The starting design is a nanobody (VHH) that sits across the strands and a helical face of a DUF6894 domain-containing protein from Bradyrhizobium.

Target sequence: MGMPRYFFDLHDDLGLTIDDAGEDLPNLAAARGAALRALAEAIRTKSEIRAEMGPMSVIVRTQIARVLTVSASIEISMTS

Starting nanobody: QVQLVETGGGLVQPGGSLRLSCTASGFTFSYHTMNWVRQAPGKGLEWLSLILYDEDSTSYADSVKGRFTISRDNAKNTLYLQMNSLQPDDTAVYFCARIGFEFVNRRFVLKFHWGQGTQVTVSS

Co-folded model of the target and the binder:
């Protein structure tokens, strides 16, 4: 009857951020979209205060398992 | 609920040493990269050093590299800064800082948590 509950954890060079509350979403595709949007916002926010960007990952969990991970890294190459 | 308390500041002569401590509570200390920053009189904040949550990975500003050593004891929820070869321009309030993400309202929000600071004064 109810929607699955998904949890969104962030791993990066600033630390490990655990989602203890979670969010009810209709399916894994919705959770993937939410994870991608959350990752994009984290990148945007971090870029405002740091020049260097290590790898960043959002791990999507249910109550019993990790179900998907979205990751990003940014490589800056000087043109010359 | 995040609490950071700096201690160990004081007055020292040029060339002297001090060890600062920062006791953390209200969060899982071992999950977070921790930082030292300082603010000299009439100046902005200057980032000094960080240590990753794995206790081994550190980074330093050029101004303190070779003189200052960051360390942590995750079992004691404590961050340290060993400061050697202190000079008058190291005079500042020193802050322990947690700079990192929290998941709030379905977004990762970058949060800055600071202690009250501890005064370090270097004068002859």

Numbering runs sequentially along each chain, rather than by an antibody scheme. In CDR1, Tyr31 and Thr33 pair backbone to backbone with target Leu16 and Leu14, while Tyr53 of CDR2 rests on target Gly15. CDR3 covers the most ground. Its Phe101 and Phe108 span strand and helix residues, Phe103 lies against target Phe8 and Asp19, Arg106 forms a salt bridge with target Glu23, and Leu110 and Phe112 meet target Ile49.

All structures and outcomes here are computed rather than measured, with binding predicted from how a model scores the interface. Each mutant is compared with the reference, the best design up to that point.

## Mutant 1: F112Y

Does an added hydroxyl matter late in CDR3?

Prediction: F112Y is computed to be neutral and is not kept. Either ring leans on target Ile49, and the hydroxyl appears to add nothing useful.

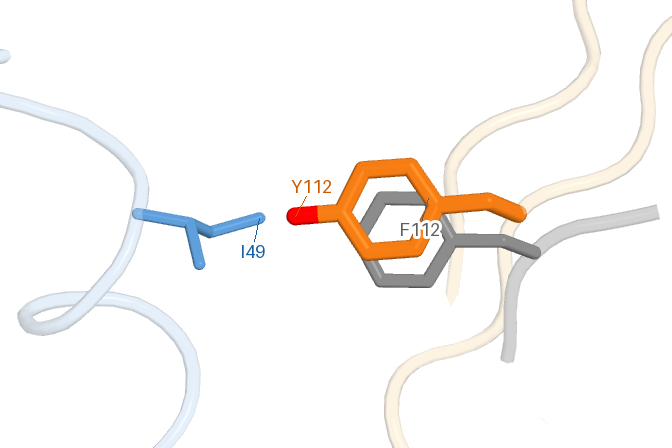
F112Y beside target Ile49, with the old side chain gray, the new one orange and the target's residues blue. These views use one predicted model apiece and draw its polar contacts as dashes; the text goes by what most predictions agree on, which may be fewer bonds.

## Mutant 2: E102N

What if a CDR3 acid becomes a shorter, neutral amide?

Prediction: E102N is predicted to weaken binding. Glu102 only grazes target Thr17, yet with asparagine the nanobody cannot be placed reliably. So light a contact does not explain the loss.

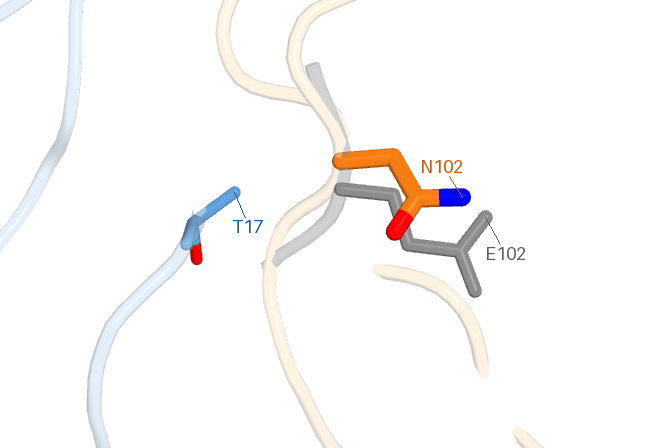
E102N near target Thr17.

## Mutant 3: L50D

How does an acid fare in place of a CDR2 leucine?

Prediction: L50D is computed to be favorable and enters the reference. Both side chains merely brush target Arg50. Attraction between opposite charges may help, though the contacts show no salt bridge.

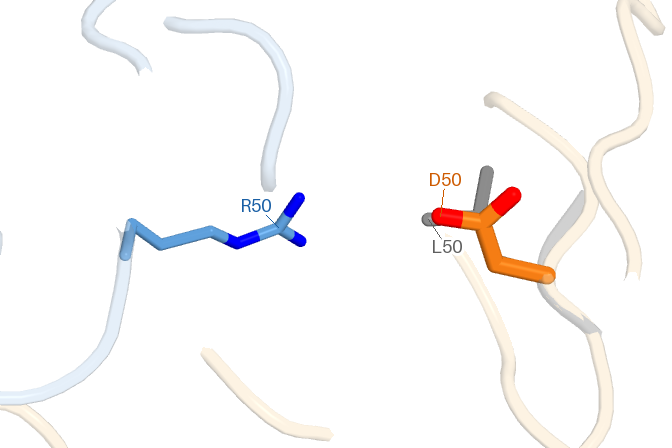
The binder's L50D substitution near target Arg50.

## Mutant 4: Y31G

What happens when a CDR1 tyrosine loses its side chain?

Prediction: Y31G is far inferior by the score. Tyr31 lies against target Leu16 and hydrogen-bonds to it through the backbone, whereas the mutant has no dependable modelled position. Glycine removes the packing surface and may also loosen the backbone needed for pairing.

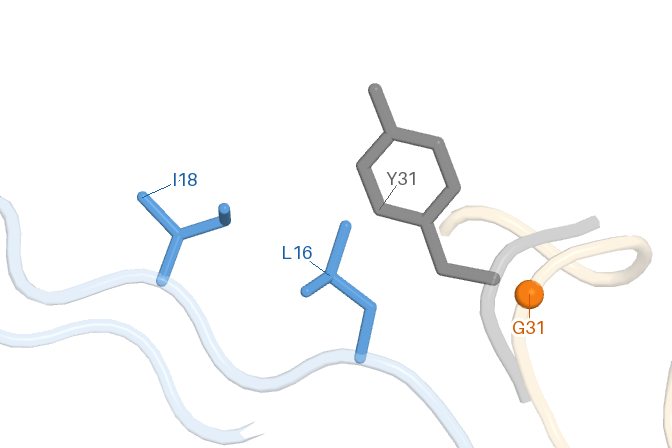
Y31G with target Leu16 and Ile18.

## Mutant 5: Y53N

Does a small polar residue suit this part of CDR2?

Prediction: Y53N is computed to be unfavorable. In the reference, Tyr53 touches target Asp13 and Gly15 and hydrogen-bonds to the backbone of Asp12. Asparagine holds no lasting contact, perhaps because it is too small and polar to settle there.

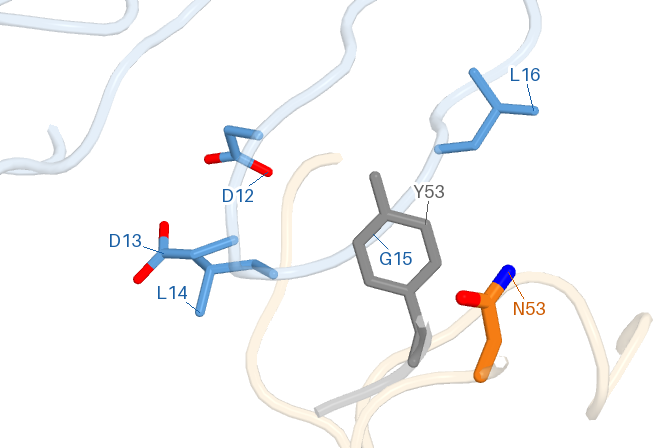
Y53N beside the target stretch from Asp12 to Leu16.

## Mutant 6: F103R

What comes of trading a CDR3 ring for a positive charge?

Prediction: F103R is predicted to strengthen binding greatly, and it joins L50D in the reference. Arginine preserves the packing against target Phe8 and Asp19 and adds a salt bridge to Asp19. Its long chain probably stands in for the ring while its charged tip complements the acid.

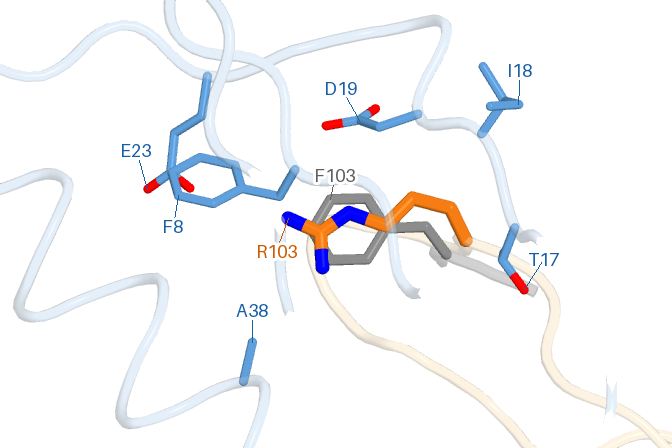
F103R among target residues including Phe8, Asp19 and Glu23.

## Mutant 7: F101V

Can a smaller hydrophobic residue serve at binder position 101?

Prediction: F101V is computed to be strongly unfavorable. In CDR3, Phe101 nestles among target Leu10, Leu14, Ala42, Thr45, Lys46 and Met56, and its backbone hydrogen-bonds to Thr17. With valine, no convincing arrangement of the complex emerges, plausibly because this largely nonpolar pocket is left underfilled.

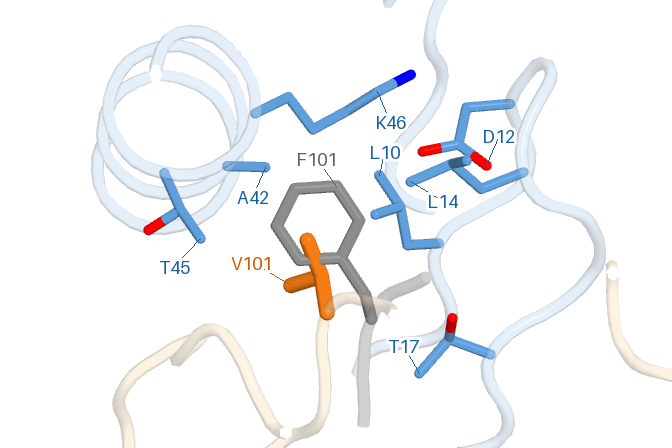
F101V with surrounding target residues, including Leu10, Leu14, Ala42 and Thr45.

## Mutant 8: L52R

What does a long, basic side chain do in CDR2?

Prediction: L52R is superior by the score and is carried forward with L50D/F103R. Leu52 hardly reaches target Asp13, while arginine settles against it. Greater reach and opposite charge probably suit this acidic loop, although no salt bridge is seen.

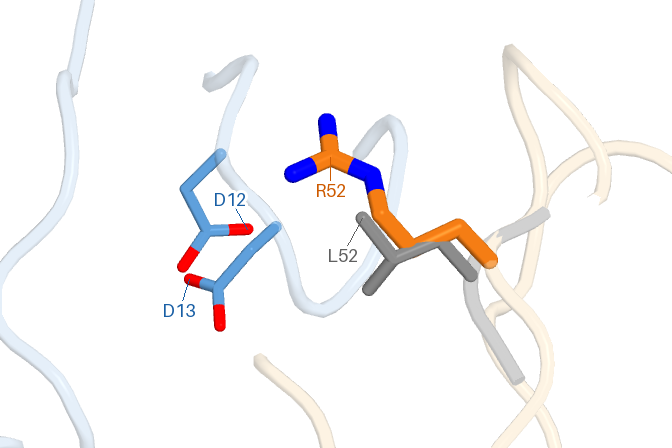
L52R next to target Asp12 and Asp13.

## Mutant 9: R106G

How does glycine compare with arginine in the middle of CDR3?

Prediction: R106G is predicted to weaken binding. The packing and salt bridge with target Glu23 disappear, and binder Phe108 loses contact with target Phe8 and Val58, suggesting that the loop shifts. A new hydrogen bond from binder Tyr53 to target His11 does not make up the difference.

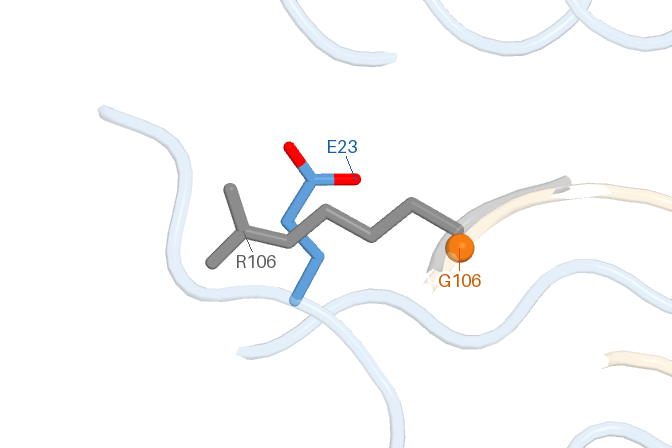
R106G opposite target Glu23.

## Mutant 10: Y31V

Is a compact, branched side chain a match for the CDR1 tyrosine?

Prediction: By the score, Y31V is inferior. Valine retains both the backbone pairing and the packing with target Leu16, and binder Tyr53 gains contact with target His11, so the contacts offer no clear cause. Taken with glycine's larger loss, the result suggests that side-chain size matters here.

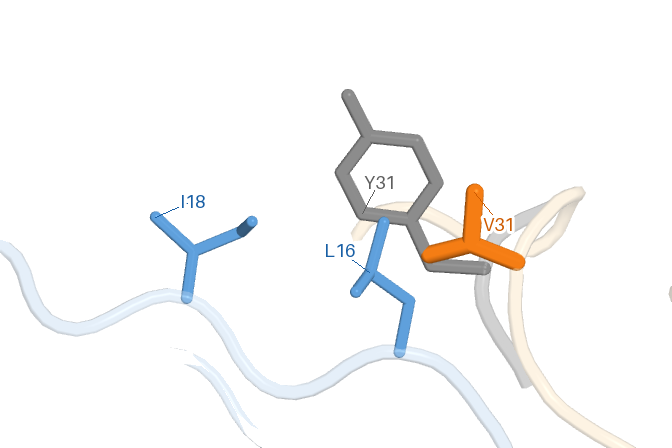
Y31V alongside target Leu16 and Ile18.

## Mutant 11: R103Y

What about a polar aromatic residue at binder position 103?

Prediction: R103Y is computed to be unfavorable. Tyrosine still lies against target Phe8 and Asp19, but the salt bridge is gone. As with phenylalanine, a ring seems to supply the packing without replacing the charge.

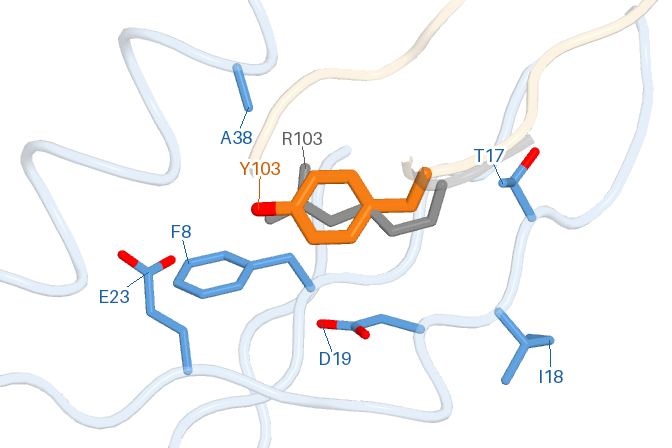
R103Y with target Phe8, Asp19 and their neighbors.

## Mutant 12: Y53I

Can an aliphatic residue replace the CDR2 tyrosine?

Prediction: Y53I leaves predicted binding about the same, and the reference keeps tyrosine. Isoleucine stays against target Gly15 but gives up the Leu16 contact and the hydrogen bonds to the Asp12 and Gly15 backbones. Binder Phe108 also parts from target Val58. Since asparagine fares worse, nonpolar bulk against Gly15 may count for more than those bonds.

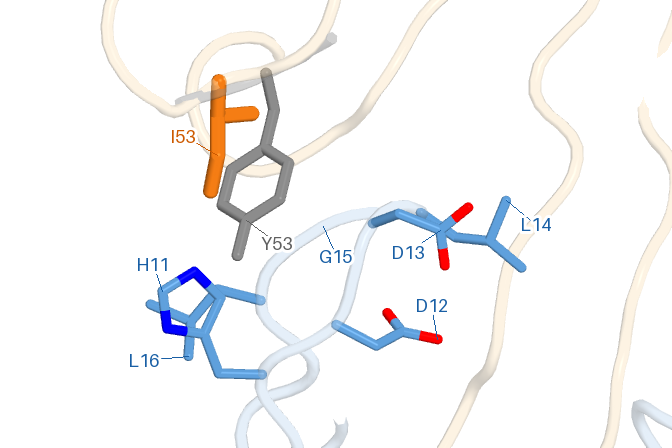
Y53I along the target segment from His11 to Leu16.

## Mutant 13: T33V

What changes when a CDR1 hydroxyl becomes a methyl group?

Prediction: T33V is predicted to weaken binding. Valine maintains the packing and backbone pairing with target Leu14 but loses the hydrogen bond to the backbone of target Asp13. Binder Arg52 also leaves Asp13. The two side chains are close in shape, so the hydroxyl is the likely difference.

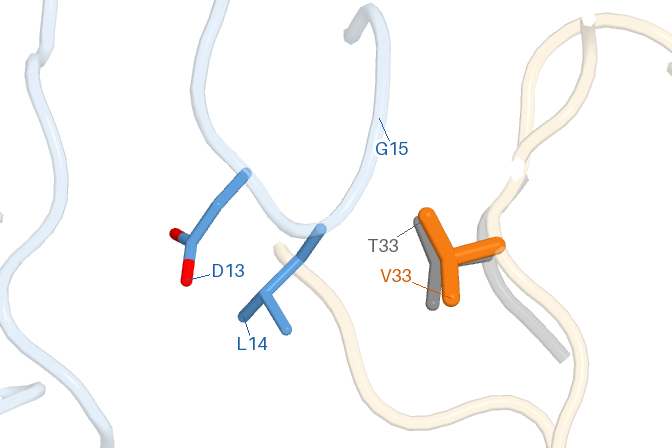
T33V beside target Asp13, Leu14 and Gly15.

## Mutant 14: V104I

Does one more carbon in CDR3 make a difference?

Prediction: V104I is about level by the score, so valine stays. Neither residue makes sustained contact with the target, which fits the lack of effect.

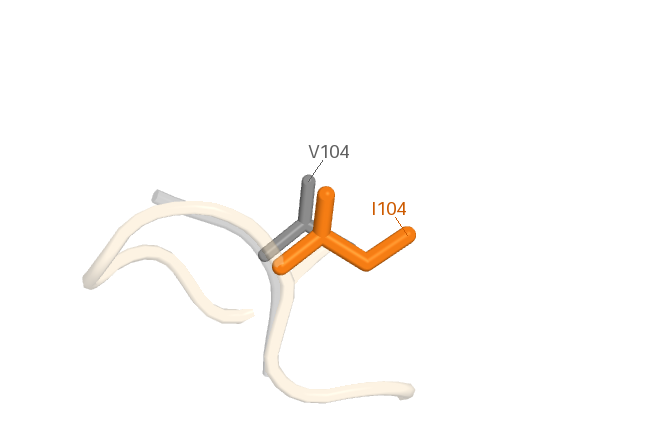
V104I, with no target residue near enough to be drawn.

## Mutant 15: R103N

How does a short amide fare at binder position 103?

Prediction: R103N comes out inferior by the score. Asparagine hydrogen-bonds to target Asp19 but forfeits the salt bridge and the packing against Phe8 and Asp19, while binder Phe108 loses target Val58. A neutral hydrogen bond appears to be worth less than arginine's combined reach and charge.

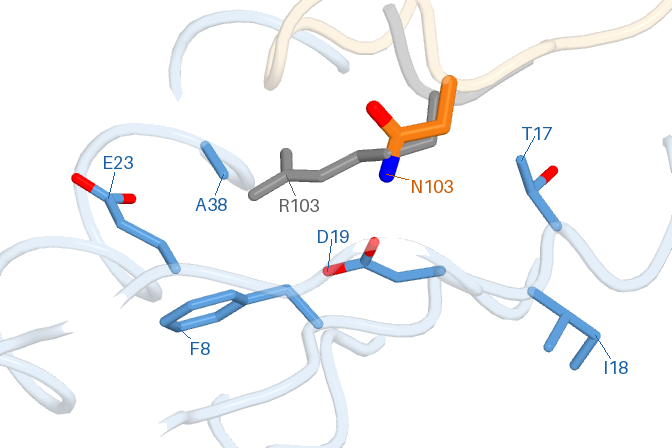
R103N amid target residues including Phe8, Thr17 and Asp19.

## Mutant 16: F101R

What if binder position 101 is both large and charged?

Prediction: F101R is predicted to weaken binding sharply. Arginine keeps the backbone bond to target Thr17 and still touches Leu10, Leu14 and Ala42. It adds a salt bridge to target Asp12 and hydrogen bonds to Thr45 and the Ala42 backbone, but packing against Thr17, Thr45 and Met56 is lost. Elsewhere, binder Tyr53 bonds to target His11 and binder Phe108 leaves target Val58. The new polar contacts probably cannot repay the cost of replacing a well-fitted ring with a charge in a nonpolar pocket.

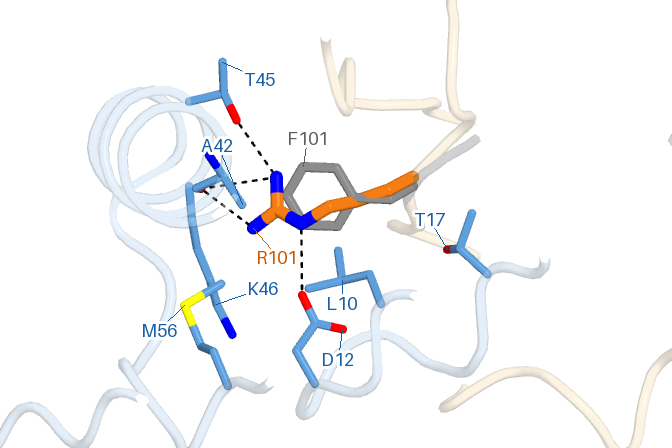
F101R with target residues including Leu10, Asp12, Ala42, Thr45 and Met56.

## The final reference

The best design in the series is L50D/L52R/F103R, far superior to the start by the score. Its interface is modelled with confidence and also includes a salt bridge from binder Arg107 to target Glu41.

Final sequence: QVQLVETGGGLVQPGGSLRLSCTASGFTFSYHTMNWVRQAPGKGLEWLSDIRYDEDSTSYADSVKGRFTISRDNAKNTLYLQMNSLQPDDTAVYFCARIGFERVNRRFVLKFHWGQGTQVTVSS

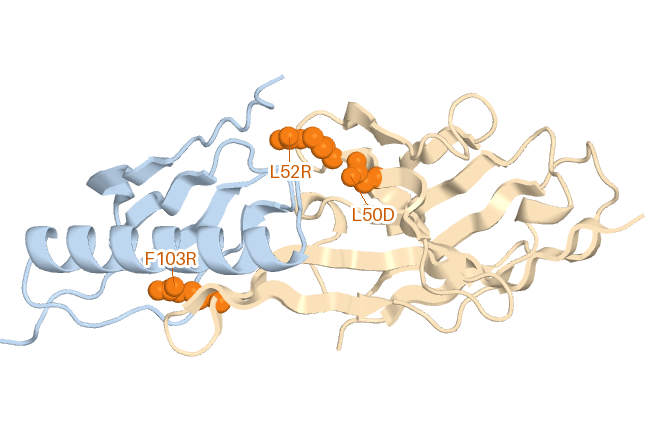
The whole final complex, with the target pale blue, the binder pale orange and the side chains that differ from the start as orange spheres.

## What this target wants

The predictions favor a nonpolar center, with binder Phe101 filling the pocket between strands and helix. Phe108 and Leu110 extend that surface, though neither is varied here, and position 112 accepts phenylalanine or tyrosine. Along the target's Asp13 to Leu16 stretch, they favor backbone pairing supported by a large side chain at binder position 31, threonine's hydroxyl at 33 and a bulky residue at 53.

Around that center, they favor complementary charges: binder Arg103 at target Asp19, Arg106 at target Glu23 and Arg52 at target Asp13. The binder's Asp50 and Glu102 are also preferred, for less certain reasons. The predictions argue against glycine at binder positions 31 and 106 and against neutral replacements for Arg103, and they weigh heavily against shrinking Phe101 or giving it a charge.